Client: The target is an ABC transporter-related protein from Lachnoclostridium.

Target sequence: MIRFVSIIYVKHVYLGGKMSKKTIVLQVVGLTKQYRGHKVVNCISLTGYSSEIFGILGQKGDGKTTIIKMVTGLLKKEEGTVIIGGYDLDYNYEDAIKEIGVLGNLPHLSEHLSGLENLYRFAKVKKIGKEQLEKVKILVSSQLDLYKKVKNYSAEMKLMLSIGISLLSNPKLIVLDEPTKDYNPIATRKVREFLKIISHEQGIGIVVSSTMLWEMEKLCDRVMILSKGVNLGTISIKELLDKDRNLEDFYLEQSSYYERKINVAEKGCTV

Starting minibinder: SSGSTGAERAARKARIAELQALRAELMEEVMEILDNGDEGDPEVRRKLVKIHKKKRAYLREILELAAQ

Folding the sequences together gives this model.
Amino acid sequence: MIRFVSIIYVKHVYLGGKMSKKTIVLQVVGLTKQYRGHKVVNCISLTGYSSEIFGILGQKGDGKTTIIKMVTGLLKKEEGTVIIGGYDLDYNYEDAIKEIGVLGNLPHLSEHLSGLENLYRFAKVKKIGKEQLEKVKILVSSQLDLYKKVKNYSAEMKLMLSIGISLLSNPKLIVLDEPTKDYNPIATRKVREFLKIISHEQGIGIVVSSTMLWEMEKLCDRVMILSKGVNLGTISIKELLDKDRNLEDFYLEQSSYYERKINVAEKGCTV
Amino acid sequence: SSGSTGAERAARKARIAELQALRAELMEEVMEILDNGDEGDPEVRRKLVKIHKKKRAYLREILELAAQ
């Protein structure tokens, strides 16, 4: 077996007026996918950091799910590079995939077992060490009742347990495609709080897609505006709010700017 | 085992180290671009694509050398 070299990059950033270290956990460069000559994803670049929740905001059909499938290796890209935890998805596939927790591939829960019994069962199957298991148990128990049988869990409790199980492998990145779609506001808030603990307190990078501007503003640290397969711009939510602006204003500004520059933007990845 | 001398193994190891240093230098350039630009800007996007193609070419050479 050939050992691959992982390169982890460190960036100094200001968070809330203080400098902190962040690691690049995801780098997507020039990602392109087309069907019958139509680019559903057109030269997308985005960077995800440890301890950060990165949002992909776009409408239905703008390419969110396609990006997520390519980033997680479930769909072959036409062009571009995806690096996860320092591993190139094309050259170091298995090592790259081990660094991802993905909602769509979460394990089947045993409904007649408690949340805790499910967690232990998957920890045994995955051969998870005692320290990581205890860390995940404490984290998940802070947000849901692990002694309750899963058949009596709400949808958000099942989701949070499933995310917890994905944390057993100690991933650097979690990728979620519209995780709270069709949830009521209380359930959505519970999941949001859980994701913030996972990312901001446990150092894991999160990439999340949604159509819901208001939810993305509450959840994310940075948001990319995705439209018709193109990145229209990325913004820090804190910077917007500090300037008494909101995500809707940014969205409208970027959409207007893109329409004026359409001829330049349509050149794509051509170097 | 008889197809590779100690000097040849040392040369391969030295080349791998050189390629990793080159990739690290390119990554510093990537970090500078990310600090000063928006990945939604077409010019930023083109610069990153160009650098990344070179980083991947070095990675391919590393993997080929490591397989010997």

Consultant: All structures and binding effects here are computed estimates, with no experimental test behind them.

Client: What does H52F do, in the binder's second helix?

Consultant: His52 rests against the target's Val29. With phenylalanine there, predicted binding improves greatly, and this mutant becomes the running best. Phe52 keeps Val29 and also reaches Gln27, Thr81 and Ile83. This patch of target strands probably suits a more hydrophobic side chain than histidine, one that can cover its nonpolar surface without burying polar ring nitrogens.

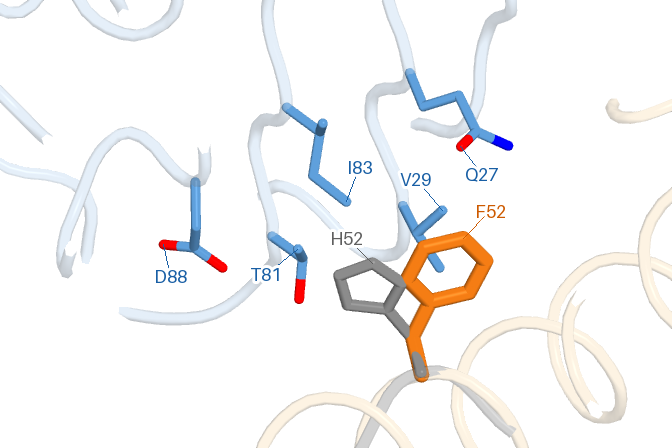
H52F beside target Gln27, Val29, Thr81 and Ile83, with the old side chain gray, the new one orange and target residues blue. Only one of the repeated predictions is pictured each time, with dashes for its possible hydrogen bonds; the description keeps to bonds found in a majority of the models.

Client: What about L34T+A67Y?

Consultant: Leu34, in the first helix, grazes the target's Gln27, Thr47 and Tyr49, while Ala67, near the binder's end, has no consistent partner. Predicted binding is sharply reduced, so neither substitution is kept. The mutant cannot be placed reliably on the target, leaving no new contacts to interpret. Threonine is less hydrophobic and less suited to a helix than leucine, which might matter, but either change could be responsible.

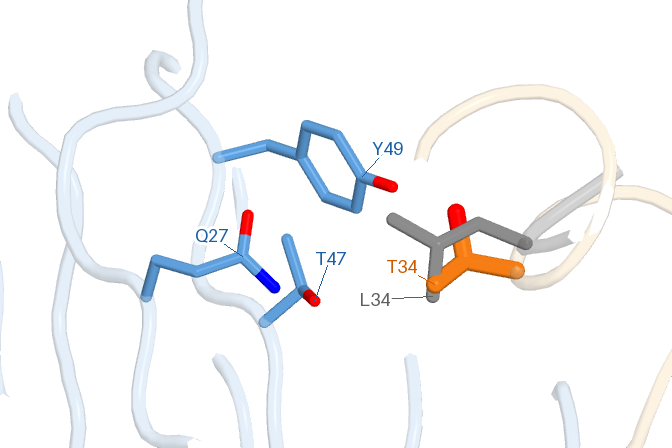
L34T with target Gln27, Thr47 and Tyr49.

Client: And E39I, in the loop between the helices?

Consultant: Glu39 lies against the target's Ser45 and Leu46 and hydrogen-bonds to both the backbone and side chain of Thr47. The substitution brings a large reduction in predicted binding and is discarded. Again, no dependable bound arrangement emerges. Isoleucine's side chain cannot form hydrogen bonds, so it probably removes a polar anchor that positions the loop on this strand.

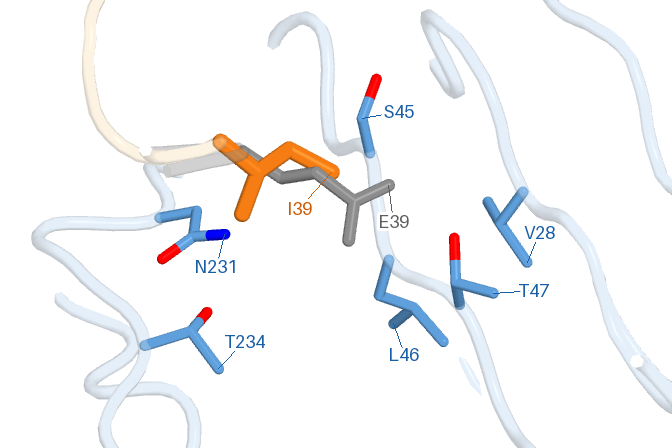
E39I, overlaid on the earlier design's pose, near target Ser45, Leu46 and Thr47.

Client: How does A24E+M31W fare?

Consultant: Both sit in the first helix, where Ala24 brushes the target's Tyr9 and Met31 contacts Lys11 and Ile24. Predicted binding is improved, and both substitutions enter the running best. Glu24 meets the target's Ile8, while Trp31 spreads across Tyr9, Val10, Lys11, Lys22, Ile24 and Tyr49. A broad ring can suit aromatic neighbors and the hydrocarbon stems of lysines, but this mutant cannot show which substitution supplies the gain.

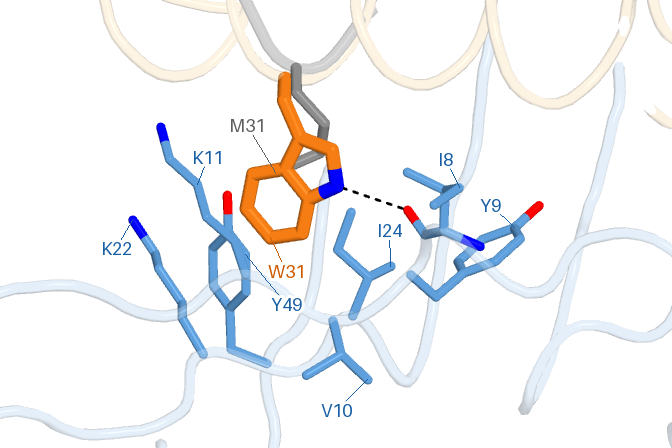
M31W among target Tyr9, Val10, Lys11, Lys22, Ile24 and Tyr49.

Client: What happens with R46Y?

Consultant: Arg46, early in the second helix, makes only glancing contact with the target's Glu266. Predicted binding is essentially unchanged, and the running best keeps arginine. Tyr46 settles against Gly268 and Val271 at the target's C-terminal end. Those contacts may be too peripheral to matter, or may simply replace what arginine offered.

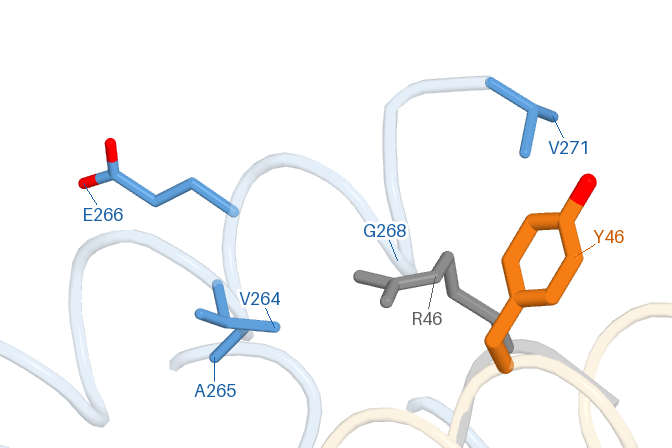
R46Y near target Glu266, Gly268 and Val271.

Client: What does L34M do?

Consultant: Binder Leu34 lightly touches the target's Ile24, Gln27, Thr47 and Tyr49. Methionine reduces predicted binding substantially, so leucine stays. Met34 does lie against Thr47, and elsewhere binder Leu63 gains the target's Val5 while Arg56 loses Tyr91. These shifts do not explain so large a drop. Leucine's branched shape may help support the binder's helices or seat them on the target, which would also fit the result with threonine.

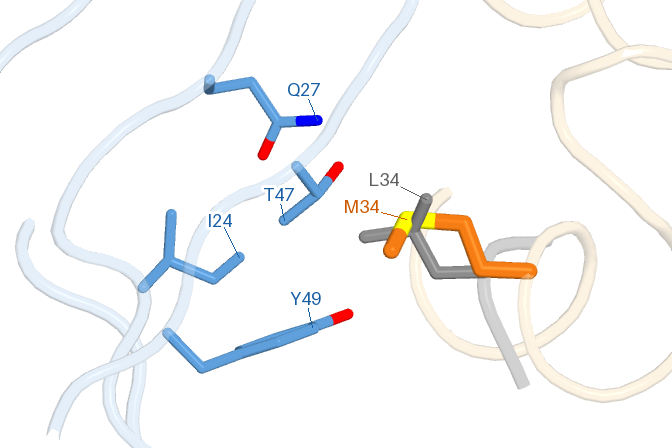
L34M with target Ile24, Gln27, Thr47 and Tyr49.

Client: And R45N?

Consultant: Arg45, near the start of the second helix, contacts the target's Cys43 and forms a salt bridge with Glu266. The mutant shows improved predicted binding and takes over as the running best. Asn45 gives up the salt bridge but hydrogen-bonds to the target's Cys43 backbone and Ser45 side chain. A short, neutral amide seems to match these polar groups well, and it has less flexibility to lose on binding than arginine.

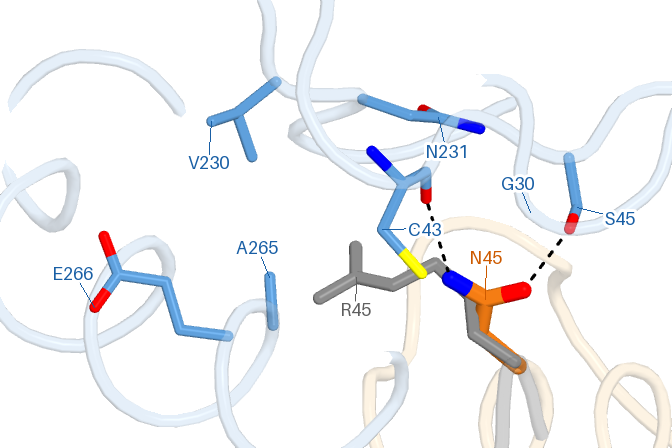
R45N near target Cys43, Ser45 and Glu266.

Client: What is the effect of K55M?

Consultant: Lys55, in the second helix, just skims the target's Ile8 and Tyr9. Predicted binding stays about level, and lysine is retained. Met55 finds no lasting partner, and binder Ile62 loses contact with the target's Phe4. Making a side chain more hydrophobic presumably offers little unless it actually reaches the nonpolar surface nearby.

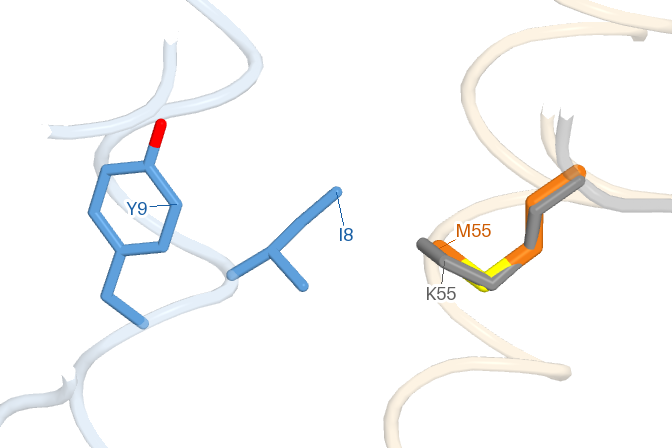
K55M near target Ile8 and Tyr9.

Client: How about L22K?

Consultant: Leu22, in the first helix, has no regular contact with the target. There is no appreciable change in predicted binding, so the running best stands. Lys22 also stays clear of the target, although binder Arg56 regains contact with Tyr91. The position probably tolerates a charge because it lies outside the interface.

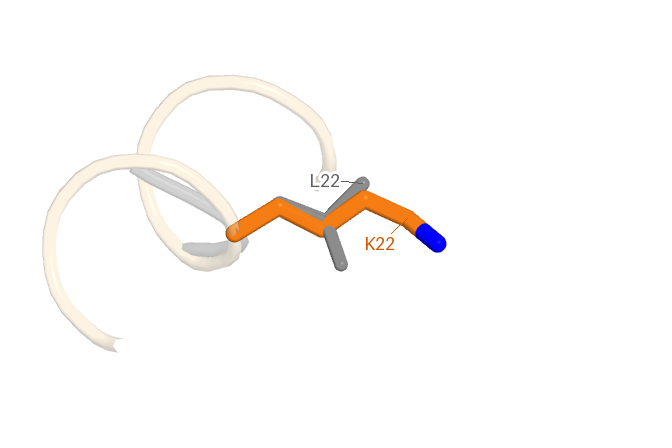
L22K, with no target residue close enough to be drawn.

Client: What does F52Y do?

Consultant: Binder Phe52 covers the target's Gln27, Val29, Thr81 and Ile83. Adding the hydroxyl leaves predicted binding about the same, and phenylalanine remains. Tyr52 hydrogen-bonds to Gln27 and still lies on Val29 and Thr81, but loses Ile83. The new bond may only compensate for that lost packing and for taking the hydroxyl out of water.

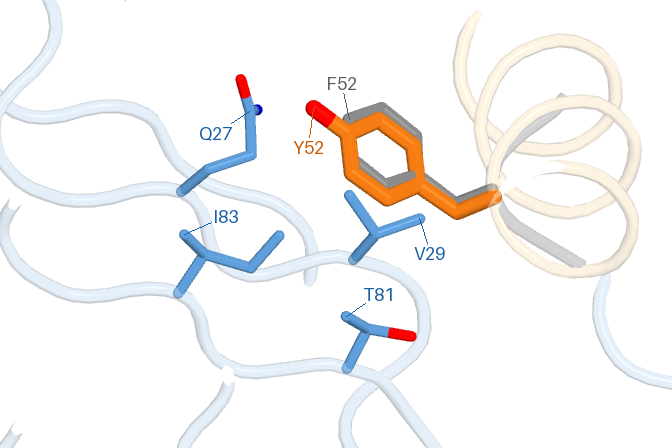
F52Y with target Gln27, Val29, Thr81 and Ile83.

Client: And E24Y+E39D?

Consultant: In the running best, Glu24 has no persistent target contact, while Glu39 touches Ser45 and Leu46 and hydrogen-bonds to Thr47. Predicted binding is reduced, and the pair is dropped. Tyr24 reaches the target's Ile7. Asp39 preserves the Thr47 bonds and the Ser45 contact but loses Leu46, and neighboring binder Asp38 loses the target's Gly233. The shorter acid may seat the loop less well, though the tyrosine could also be at fault.

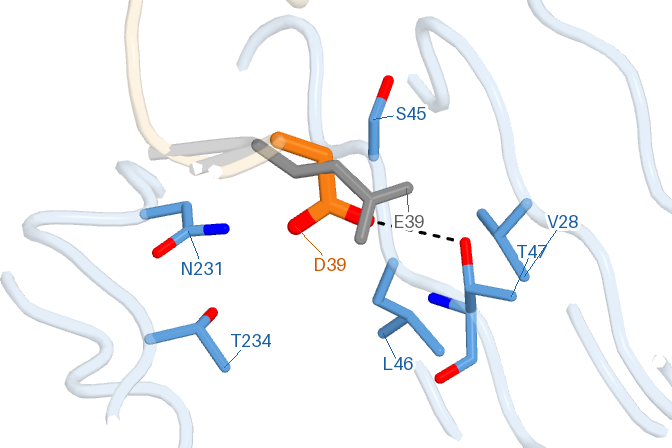
E39D near target Ser45, Leu46 and Thr47.

Client: What comes of Q20M?

Consultant: Gln20, in the first helix, leans on the target's Phe4 and hydrogen-bonds to its backbone. Predicted binding holds roughly steady, and glutamine is kept. Met20 cannot make that bond and only grazes Ile2. This suggests that the bond near the target's N-terminus contributes little, consistent with its disappearance in some mutants that leave Gln20 alone.

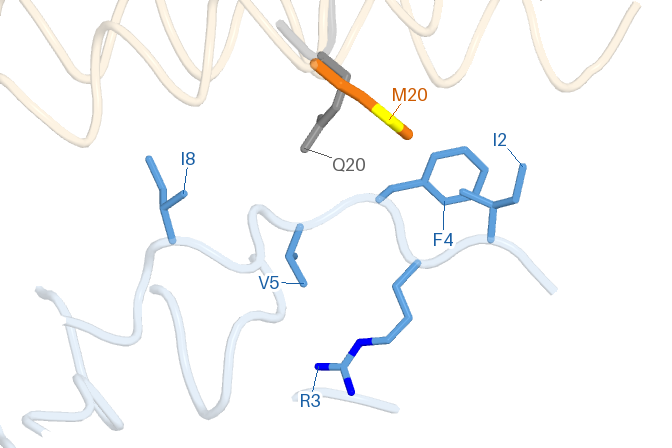
Q20M near target Ile2 and Phe4.

Client: What about V49P+I62Y?

Consultant: Both lie in the second helix, with Val49 against the target's Val29 and Ile62 against Phe4. Predicted binding is greatly reduced, so the running best keeps both original residues. Pro49 still contacts Val29, whereas Tyr62 leaves Phe4 and merely brushes Ile2. Proline lacks the backbone hydrogen needed for helical bonding and could distort the stretch carrying Asn45 and Phe52. That is plausible, but its effect cannot be separated from the tyrosine's.

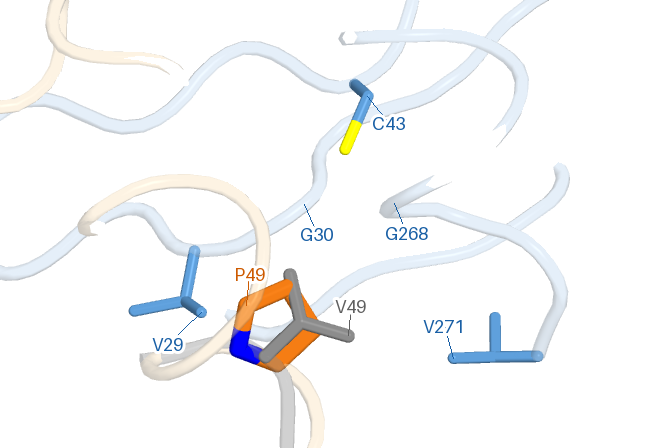
V49P near target Val29, Gly30 and Cys43.

Client: How does N45E turn out?

Consultant: Binder Asn45 hydrogen-bonds to the target's Cys43 backbone and to Ser45. Glutamate reduces predicted binding and is not adopted. Glu45 keeps a bond to Ser45 and still touches Cys43, but its backbone partner becomes Gly30. Since both residues make hydrogen bonds, geometry and charge probably decide the matter. Like arginine, glutamate is longer than asparagine and brings a charge to a site that seems to prefer a compact, neutral group.

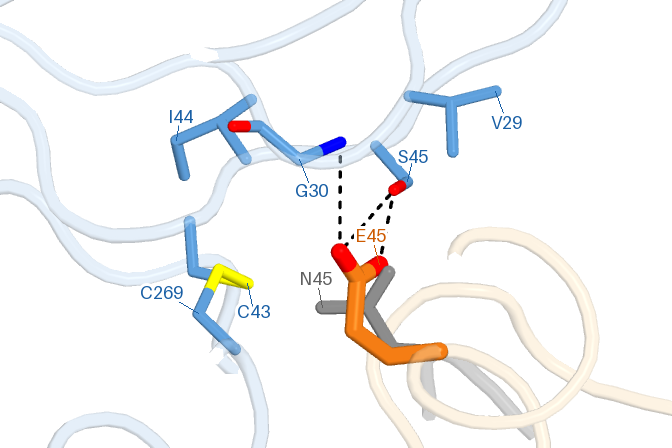
N45E with target Gly30, Cys43 and Ser45.

Client: And Q20E+F52L?

Consultant: Gln20 contacts the target's Phe4 and bonds to its backbone, while Phe52 spans Gln27, Val29, Thr81 and Ile83. Together the substitutions leave predicted binding effectively unchanged, and neither is carried forward. Glu20 only skims Phe4. Leu52 holds on to Val29 and Thr81, and small contacts appear elsewhere, including binder Leu34 with the target's Thr47. Hydrophobic cover at position 52 may matter more than an aromatic ring, although the paired change could hide offsetting effects.

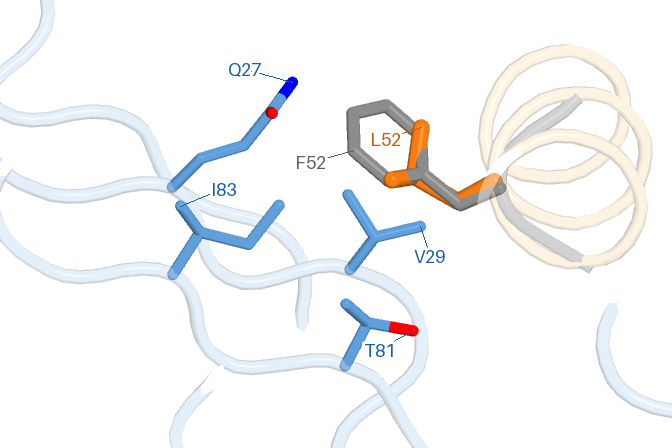
F52L with target Gln27, Val29, Thr81 and Ile83.

Client: What does R46Y+R56K do?

Consultant: Arg46 now touches the target's Gly268 and Val271. Arg56, further along the second helix, contacts Thr81 and forms salt bridges with Asp88 and Asp90, close to the like-charged Lys77. Predicted binding is much the same, so both arginines stay. Tyr46 retains Gly268. Lys56 keeps the Asp90 bridge, bonds to the Gly80 backbone and meets Tyr91, perhaps making up for the lost Asp88 bridge.

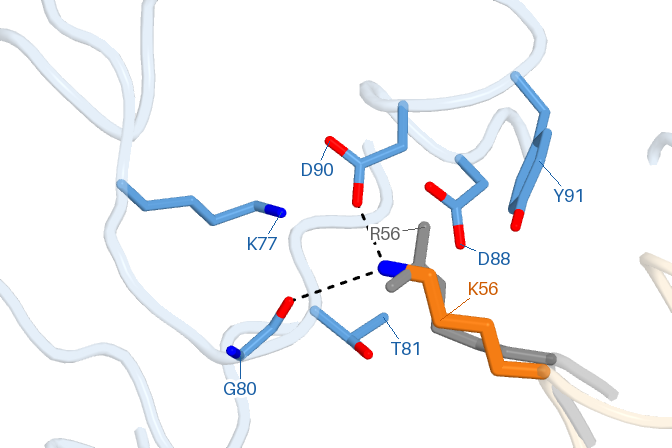
R56K among target Lys77, Gly80, Asp88, Asp90 and Tyr91.

Client: What about R56E?

Consultant: This reverses the charge of the binder residue that pairs with the target's Asp88 and Asp90. Predicted binding is about unchanged, and the running best is not replaced. Glu56 loses both salt bridges and sits near the like-charged Asp90, but lies against Tyr91 and hydrogen-bonds to it. The bridges apparently add little overall, perhaps because water screens them and the target's Lys77 partly repels arginine.

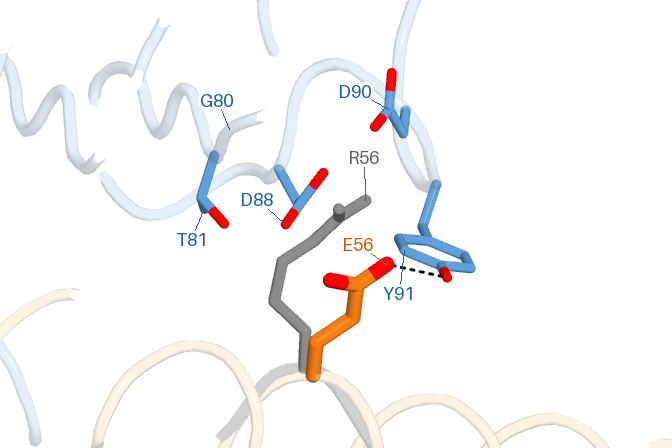
R56E near target Asp88, Asp90 and Tyr91.

Client: And W31L?

Consultant: Binder Trp31 extends over the target's Tyr9, Val10, Lys11, Lys22, Ile24 and Tyr49. Leucine makes no real difference to predicted binding, and tryptophan is retained. Leu31 contacts only Tyr9, so the ring's wide reach appears dispensable. This also cautions against crediting the earlier paired gain to tryptophan's extra contacts, and the source of that gain remains unresolved.

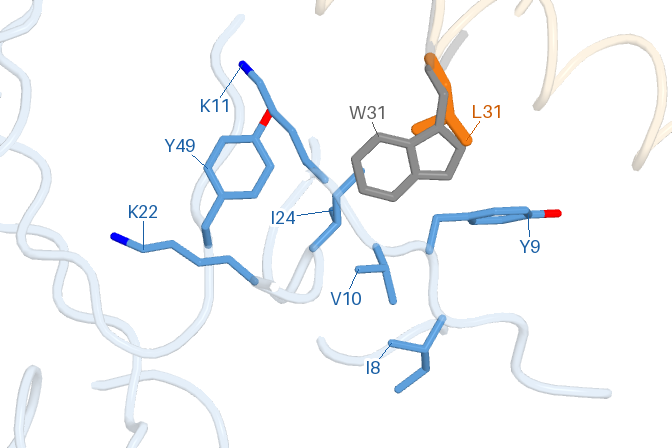
W31L with target Tyr9, Val10, Lys11, Lys22, Ile24 and Tyr49.

Client: Which design is best overall?

Consultant: It is A24E+M31W+R45N+H52F, which has a confidently modeled interface and greatly improved predicted binding over the start.

Final sequence: SSGSTGAERAARKARIAELQALREELMEEVWEILDNGDEGDPEVNRKLVKIFKKKRAYLREILELAAQ

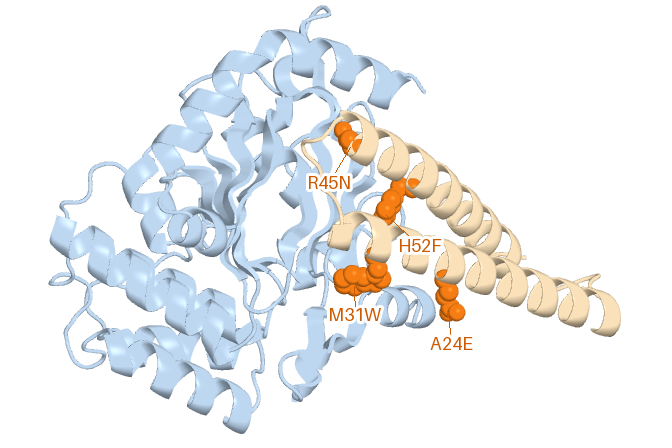
The whole final complex, with the target pale blue, the binder pale orange and side chains that differ from the start as orange spheres.

Client: What does this target want from a binder?

Consultant: The predictions favor a hydrophobic side chain at binder position 52, over the target's Val29 and Thr81. Phenylalanine gives the clearest gain, with tyrosine comparable and leucine apparently tolerated. They also favor polar partners for the target strand running from Cys43 to Thr47: a short, neutral asparagine at binder position 45 and a glutamate at 39. Leucine is preferred at 34 despite its light contacts. Position 31, beside the target's Tyr9, accepts tryptophan or leucine in designs carrying Glu24.

Binder positions 20, 22, 46, 55 and 56 look permissive, even where hydrogen bonds or salt bridges are modeled. The predictions argue against isoleucine at 39, methionine at 34 and long, charged residues at 45. Threonine at 34, aspartate at 39 and proline at 49 also warrant caution, though each appears only alongside another substitution.